The target, the C-terminal domain-containing protein of adenylyltransferase AadA from Pseudomonadota, had the sequence: MLTLARMWRTSTTGDFITKDAAATWAANQMPDQEAGTLIHAREAYLGKVRDDWGNRQSASERTATFLRQRVLELL

The starting design, an 82-residue minibinder, had the sequence: DDELKEFAEEMLEHASVMERFLSAIKSEENSEEVLKYAEADFLEGFKGLKKKMKKVLKKNKVSKKKKKLLENLFKNFKSAFD

The predicted pose of the binder on its target:
Amino acid sequence: MLTLARMWRTSTTGDFITKDAAATWAANQMPDQEAGTLIHAREAYLGKVRDDWGNRQSASERTATFLRQRVLELL
Amino acid sequence: DDELKEFAEEMLEHASVMERFLSAIKSEENSEEVLKYAEADFLEGFKGLKKKMKKVLKKNKVSKKKKKLLENLFKNFKSAFD
């Protein structure tokens, strides 16, 4: 998810920023549910929360699908 | 154009699967060696996708802008291991 968010940022602006900054940038432009999932992934990446993706697998797939579509539409 | 979009979708799915799998390995405390092996395997897969991208770009007349976007997406791959 964070890599997809950065890919979206780079495709949009040409900038390479950190994964955590890209997650924040992308979350501000997403529906609340997908944005919440992305921010949880950001917190797990930073080591602030435990990765519990067993309970979040379908939410992760929805968010990843959203992000992939955002990148694909720019091509 | 459709072949380009299909390729981009394949690449983006590979990045998604890789990041999810590596995150799962990292959250389990059992193996730096398993992580290194998995990272190398995904990196090799991405090198294969890069070769396929060059072939697709050569076969199809892709704008300079779209070619640059795809190349920048591959740059994002390396930082997936951060």
């Amino acid at each position: 998810m964070l890599t997809l968010a950065r890919m979206w940022r780079t495709s949009t602006t040409g900038d390479f920023i950190t994964k955590d900054a890209a997650a924040t940038w992308a979350a501000n432009q997403m529906p609340d549910q997908e944005a919440g999932t992305l921010i949880h992934a950001r917190e797990a990446y930073l080591g602030k929360v435990r990765d519990d993706w067993g309970n979040r697998q379908s939410a992760s797939e929805r968010t990843a699908t959203f992000l992939r579509q955002r990148v694909l539409e720019l091509l | 154009d459709d072949e380009l979009k299909e390729f981009a979708e394949e690449m983006l799915e590979h990045a998604s699967v890789m990041e999810r799998f590596l995150s799962a390995i990292k959250s389990e405390e059992n193996s730096e060696e398993v992580l290194k092996y998995a990272e190398a395997d995904f990196l090799e897969g991405f090198k294969g996708l890069k070769k396929k991208m060059k072939k697709v770009l050569k076969k199809n007349k892709v704008s300079k802008k779209k070619k640059k976007l795809l190349e920048n997406l591959f740059k994002n791959f390396k930082s997936a291991f951060d």

The site was a largely helical surface on which the target's Leu4, Met7, Val71, Leu72 and Leu75 offered hydrophobic contact, bordered by the polar Thr3, Arg6, Thr10, Lys19 and Arg68. The binder met it with helices 1 and 3. From helix 1, Leu12 lay against the hydrophobic surface, while Ser16 and Glu19 made polar contacts. From helix 3, Leu69, Leu70 and Leu73 added nonpolar contact, and Asn76 hydrogen-bonded to the target's Arg6 and Thr10. All structures and binding outcomes described here were computed, and none was measured.

The first trial changed Phe46 to Gly in the binder's helix 2, and was predicted to impair binding. Phe46 had made no lasting contact with the target, yet the variant could not be placed on it with confidence. The cause was probably internal, since glycine removes a large hydrophobic side chain and makes a helix less stable. The starting design remained the current lead.

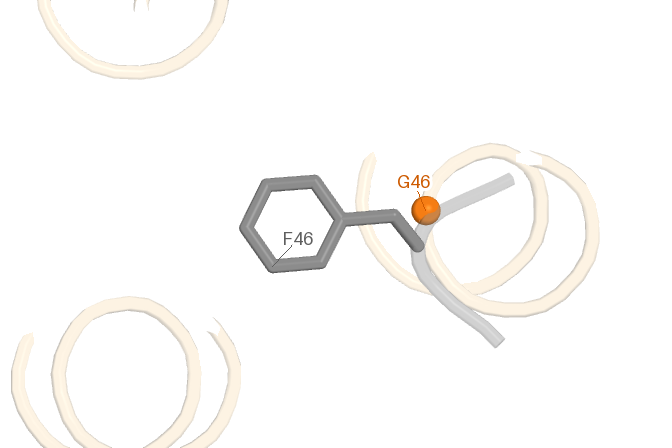
Phe46 to Gly, with no target residue near enough to draw; in the close-ups, old side chains are gray, new ones orange and target residues blue. Only one of the repeated predictions is pictured each time, with dashes for its possible hydrogen bonds; the text follows the consensus of the predictions, so the two can differ.

Ser16 to Asn, in helix 1, was predicted to improve binding greatly. Serine had hydrogen-bonded to the target's Arg68. Asparagine instead bonded to the backbone of the target's Met1 and rested against its Leu4, while the binder's Ala15 gained contact with Met7. The longer amide side chain apparently reached a better partner, perhaps because a backbone group is less mobile than an arginine tip. This variant became the current lead.

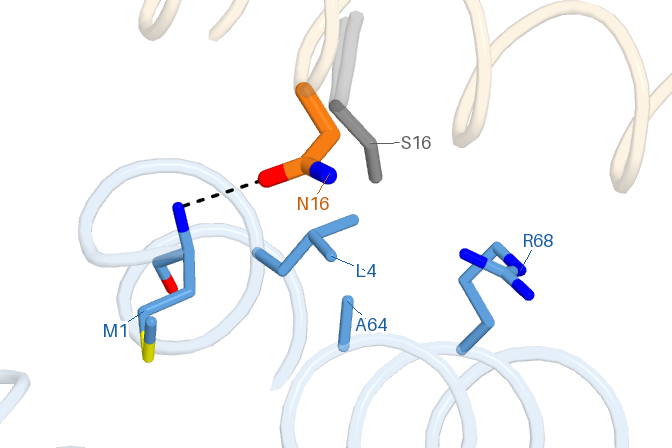
Ser16 to Asn, with the target's Met1, Leu4, Ala64 and Arg68.

For Leu12 to Arg, also in helix 1, the predicted effect was strongly negative. Leucine had sat among the target's Leu4, Met7, Val71, Leu72 and Arg68, and with arginine no reliable complex emerged. Burying a positive charge in this mostly nonpolar patch, beside another arginine, would be expected to be costly. The edit was dropped.

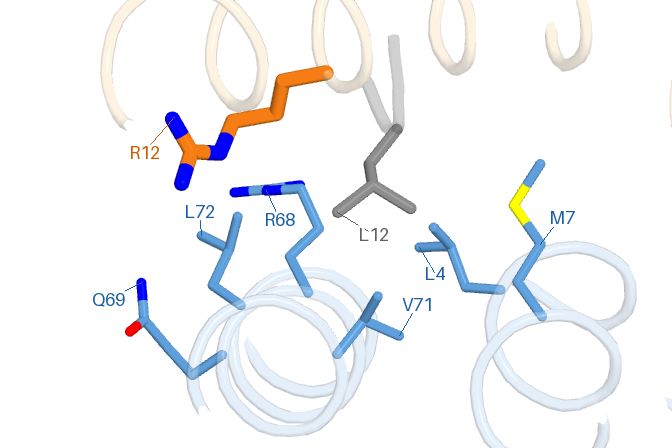
Leu12 to Arg, overlaid on the earlier design's pose, with the target's Leu4, Met7, Arg68, Val71 and Leu72.

The next trial combined Leu12 to Met, Asn72 to Gly in helix 3 and Asp82 to Ser at the C-terminus, and was computed to be favorable. Methionine, hydrophobic and flexible, kept all of leucine's partners. Gly72 only grazed the target's Thr10 and Phe16, which asparagine had leaned against, and Ser82 lost a backbone hydrogen bond to the target's Tyr45. Elsewhere, the binder's Lys5 reached Leu75, its Glu13 reached Arg68 and its Ser23 bonded to Asp51, while its Ala15 and Phe77 lost contact with Met7. No single edit could be credited, and all three were carried forward.

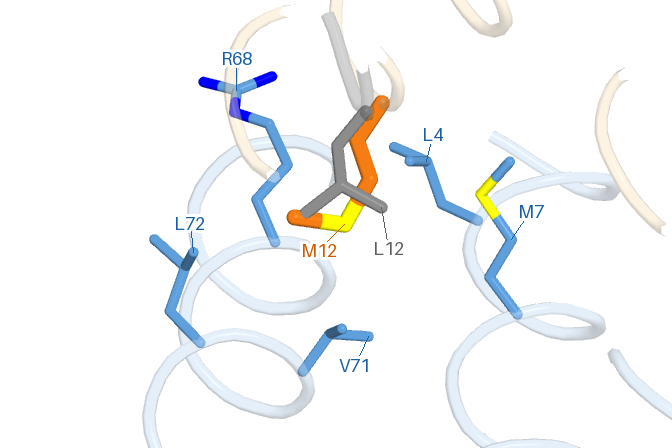
Leu12 to Met, with the target's Leu4, Met7, Arg68, Val71 and Leu72.

Asp1 to Ser, at the binder's N-terminus, was predicted to be advantageous. Neither residue engaged the target in any sustained way, so the contacts did not explain the gain. Ser1 was retained in the current lead.

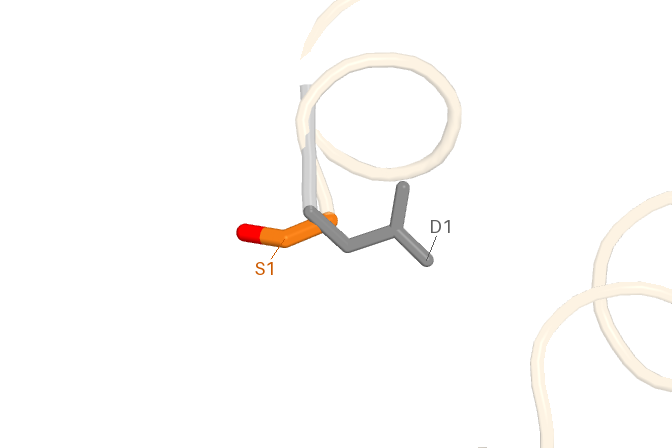
Asp1 to Ser, with no target residue close enough to be drawn.

Ser79 to Gln, in helix 3, was predicted to be tolerated, with essentially no change in binding. Both residues hydrogen-bonded to the target's Arg6, so the longer side chain seemed merely to reproduce an existing interaction. The current lead kept serine.

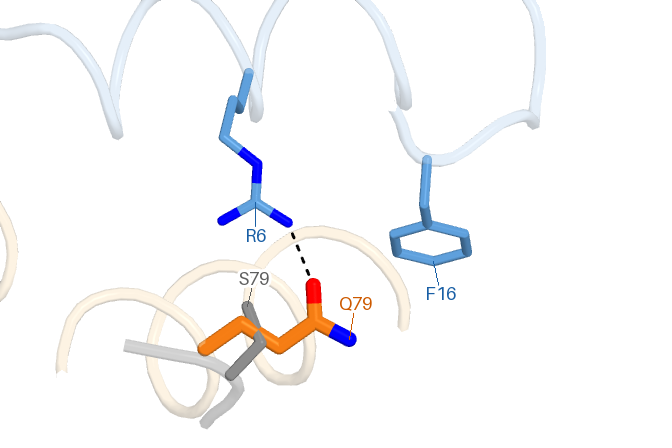
Ser79 to Gln, with the target's Arg6 and Phe16.

Leu4 to Val in helix 1, together with Lys66 to Trp and Leu69 to Gln in helix 3, was predicted to be severely damaging. Val4 lost a marginal contact with the target's Leu75, while Trp66 lay against that residue as lysine had. Leu69 had covered the target's Ser11, Leu74 and Leu75, but glutamine only brushed them. Loss of this hydrophobic cover was a plausible cause, although it was not tested alone. None of the edits was kept.

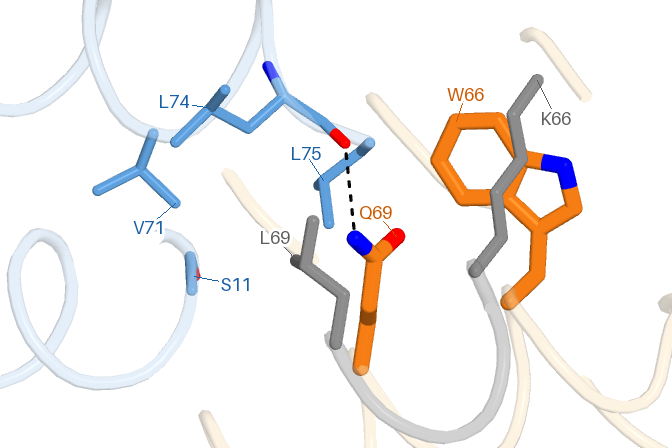
Leu69 to Gln and Lys66 to Trp, with the target's Ser11, Val71, Leu74 and Leu75.

Changing Leu70 to Trp in helix 3 was computed to be highly unfavorable, and was not adopted. Tryptophan still touched the target's Leu75, but the surrounding contacts shifted. The binder's Lys5 lost Leu75 and its Leu69 lost Leu74, while its Leu73 and Phe77 gained Leu75 and Met7, respectively. The bulky ring may have disturbed the way both helices settled around the target's C-terminal end.

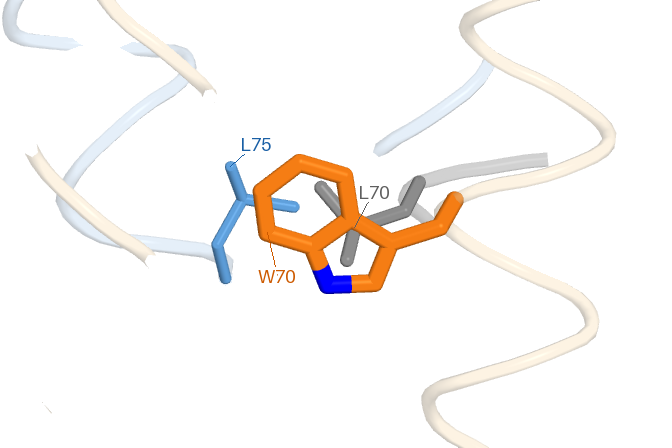
Leu70 to Trp, with the target's Leu75.

Ala8 to Arg, in helix 1, was predicted to impair binding severely. Alanine had sat just within reach of the target's Leu72 and Leu75, and the variant had no dependable bound arrangement. A long, charged side chain probably found neither room nor a polar partner beside these leucines. Alanine stayed.

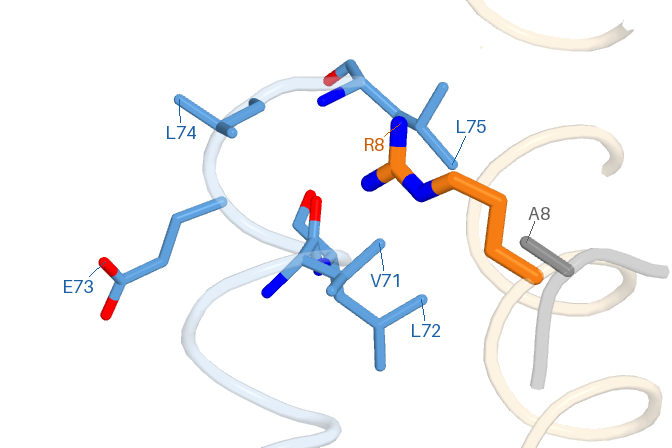
Ala8 to Arg, overlaid on the earlier design's pose, with the target's Val71, Leu72, Glu73, Leu74 and Leu75.

Glu13 to Asp in helix 1 was tried with Lys66 to Tyr and Lys75 to Arg in helix 3, and the predicted effect was strongly negative. The shorter Asp13 scarcely reached the target's Arg68, against which glutamate had rested. Tyr66 and Arg75 preserved the contacts with the target's Leu75 and Phe16, but the binder's Leu69 lost Leu74. These modest changes did not clearly account for so large an effect, and the set was discarded.

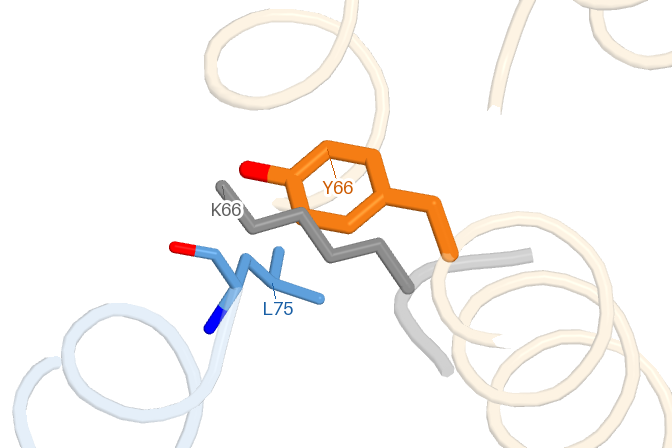
Lys66 to Tyr, with the target's Leu75.

A trial joining Met12 to Phe and Ser23 to Pro in helix 1 with Leu73 to Met in helix 3 was computed to be very unfavorable. Phe12 and Met73 kept their predecessors' partners, whereas Pro23 gave up the hydrogen bond to the target's Asp51. Along helix 1, Asn16 lost its bond to Met1, Glu9 lost Leu72, and Lys5 moved from Leu75 to Leu72. Either the helix-breaking proline or the rigid aromatic ring could have displaced this helix. The current lead was unchanged.

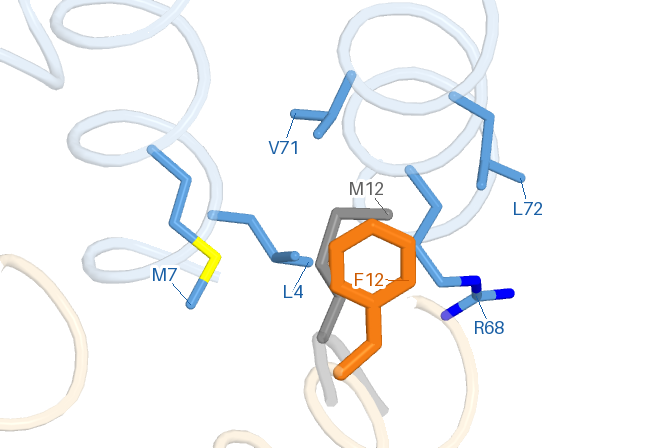
Met12 to Phe, with the target's Leu4, Met7, Arg68, Val71 and Leu72.

Glu19 to Phe, in helix 1, was predicted to be highly damaging and was rejected. Glutamate had hydrogen-bonded to the backbone of the target's Met1, Leu2 and Thr3 and to the Thr3 side chain, and had formed a salt bridge with the target's Lys19. A carboxylate is well suited to the exposed amide groups at the start of a helix. Phenylalanine could supply none of this chemistry, which likely explained why its binding mode was left uncertain.

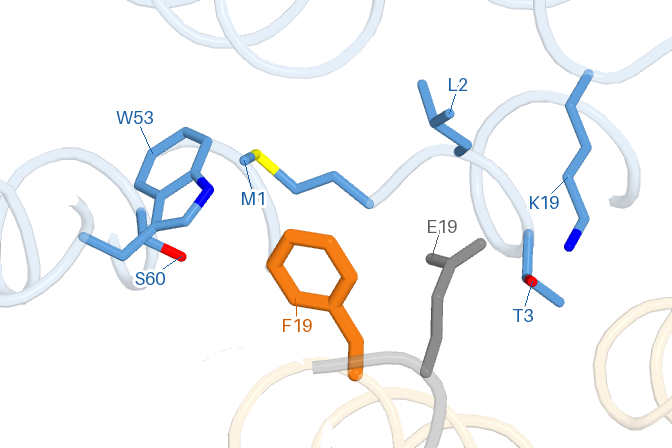
Glu19 to Phe, with the target's Met1, Leu2, Thr3, Lys19, Trp53 and Ser60.

Ser79 to Asn left predicted binding about the same. Asparagine lost the hydrogen bond to the target's Arg6 and only skimmed that residue. Taken with the glutamine variant, this suggested that the bond contributed little. Serine again stayed in place.

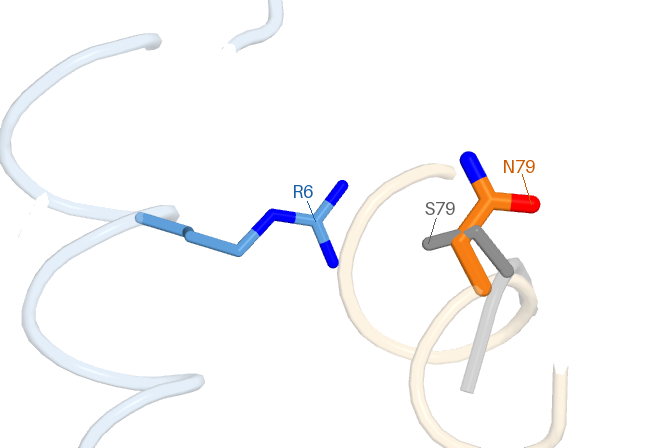
Ser79 to Asn, with the target's Arg6.

Lys5 to Arg and Glu19 to Tyr in helix 1, made with Leu73 to Phe in helix 3, were predicted to impair binding greatly. No trustworthy complex was obtained. In the current lead, Lys5 had touched the target's Leu75, and Leu73 its Met7 and Val71. Removing the Glu19 carboxylate may have been enough, given the result with phenylalanine there, so little could be inferred about the other edits. All three were dropped.

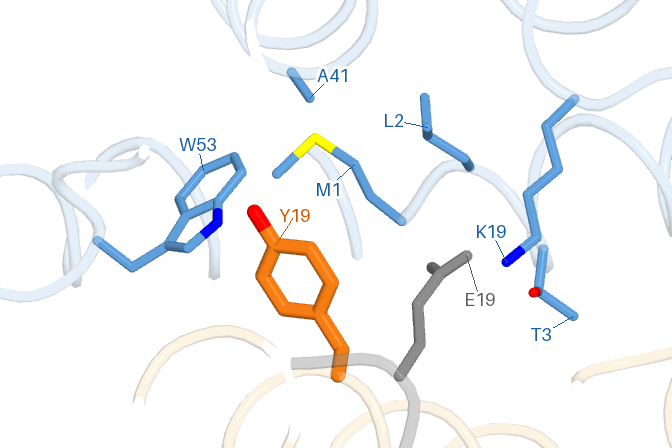
Glu19 to Tyr, overlaid on the earlier design's pose, with the target's Met1, Leu2, Thr3, Lys19, Ala41 and Trp53.

Asn16 to Met was computed to be unfavorable. Methionine kept contact with the target's Leu4 and added Ala64, but could not replace the hydrogen bond to the Met1 backbone. The binder's Glu19 also fitted less closely against Thr3. Together with the earlier gain over serine, this pointed to the backbone bond as the value of asparagine, which was retained.

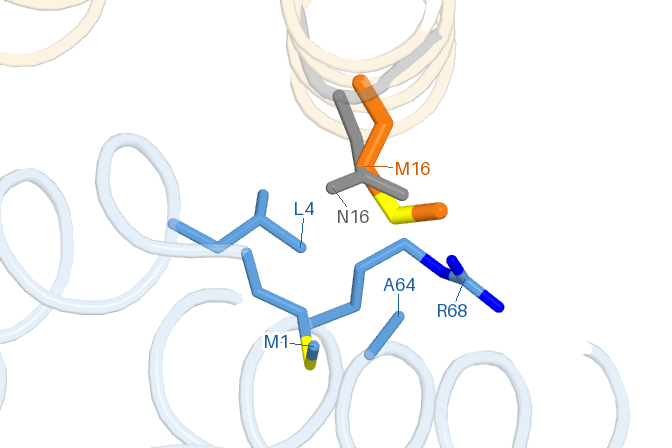
Asn16 to Met, with the target's Met1, Leu4, Ala64 and Arg68.

Phe81 to Thr, in the binder's C-terminal loop, was predicted to improve binding. Phenylalanine had no persistent target partner, and threonine came only lightly against the target's Lys19. Nearby, Ser82 gained a backbone hydrogen bond to Lys19, and the bond from Ser79 to Arg6 became a backbone one. The smaller, polar residue may have let the tail settle closer to the target. This variant became the current lead.

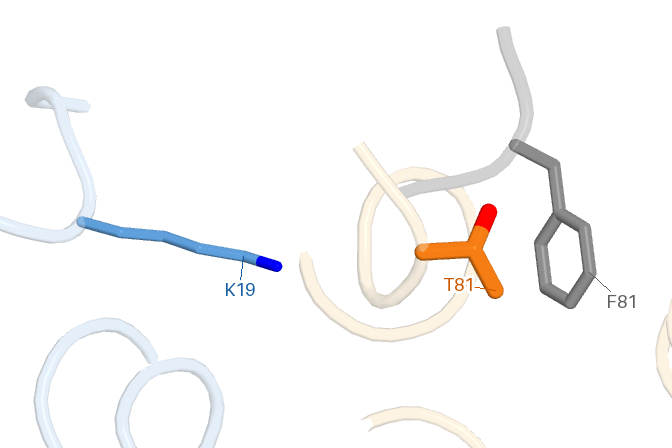
Phe81 to Thr, with the old binder overlaid on the new pose and the target's Lys19 drawn.

For Ala8 to Gly, Ala15 to Thr and Ala24 to Met, all in helix 1, the predicted effect was strongly negative. Thr15 made fuller contact with the target's Thr3 and Met7, and the binder's Leu73 gained Leu75. However, Gly8 and Met24 lost faint contacts with Leu72 and Trp53, respectively, and the binder's Glu13 lost Arg68. Glycine and threonine both favor helices less than alanine does, so the helix itself may have suffered. The edits were not kept.

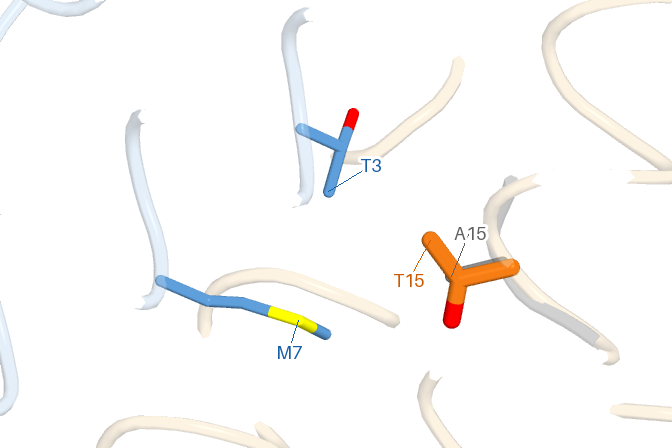
Ala15 to Thr, with the target's Thr3 and Met7.

Leu4 to Phe and Arg20 to Lys in helix 1, with Lys66 to Val in helix 3, were predicted to be severely damaging, and the variant could not be positioned reliably. Beforehand, the binder's Leu4 had grazed the target's Leu75, Lys66 had rested on it, and Arg20 had lightly touched Trp53 and Ser60. These peripheral contacts did not reveal which edit was responsible, and the current lead stood.

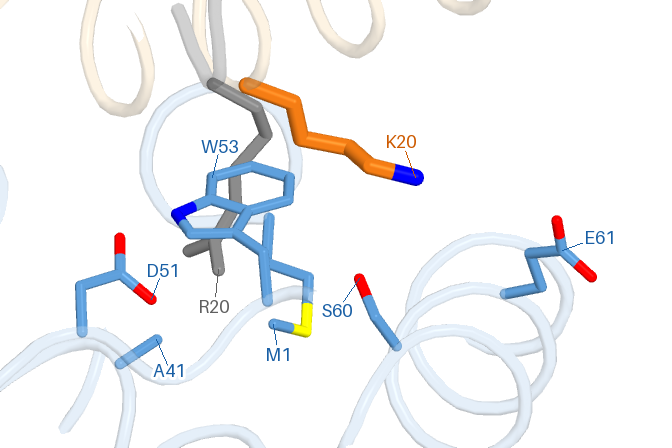
Arg20 to Lys, with the target's Met1, Asp51, Trp53, Ser60 and Glu61.

The best design overall carried Asp1 to Ser, Leu12 to Met, Ser16 to Asn, Asn72 to Gly, Phe81 to Thr and Asp82 to Ser. Its interface was modelled with confidence, and it was predicted to bind far better than the starting design.

Its sequence was: SDELKEFAEEMMEHANVMERFLSAIKSEENSEEVLKYAEADFLEGFKGLKKKMKKVLKKNKVSKKKKKLLEGLFKNFKSATS

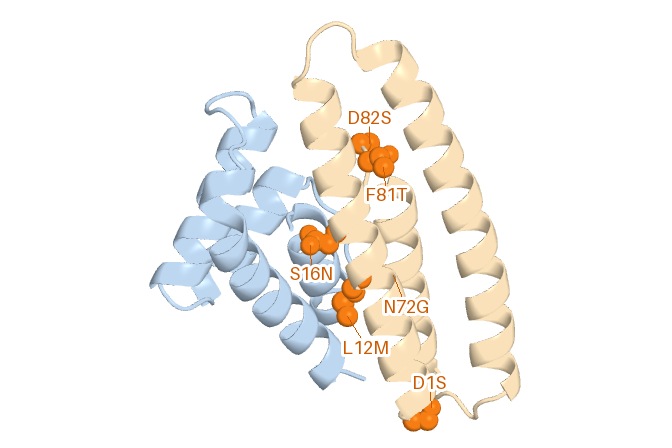
The final complex, with the target in pale blue, the binder in pale orange and side chains that differ from the start as orange spheres.

Overall, the predictions favored a binder that paired a polar grip on the target's N-terminal residues with close hydrophobic cover beside it. The grip called for a carboxylate at binder position 19, facing the backbone of Met1 to Thr3 and the charge of Lys19, and for asparagine at position 16, bonding to the Met1 backbone. The cover called for methionine or leucine at position 12, against the target's Leu4, Met7, Val71 and Leu72. Leucines at binder positions 69, 70 and 73 extended it, and Asn76 bonded to the target's Arg6 and Thr10, although of these only position 70 was tested alone. Serine was favored over aspartate at position 1 and threonine over phenylalanine at 81, while position 79 accepted each polar residue tried.

The predictions argued against arginine at binder positions 8 and 12, an aromatic ring at 19, methionine at 16, tryptophan at 70 and glycine in place of Phe46. Every combination that replaced Lys66 or put glycine or proline into helix 1 was also computed to be unfavorable, although those edits were never isolated.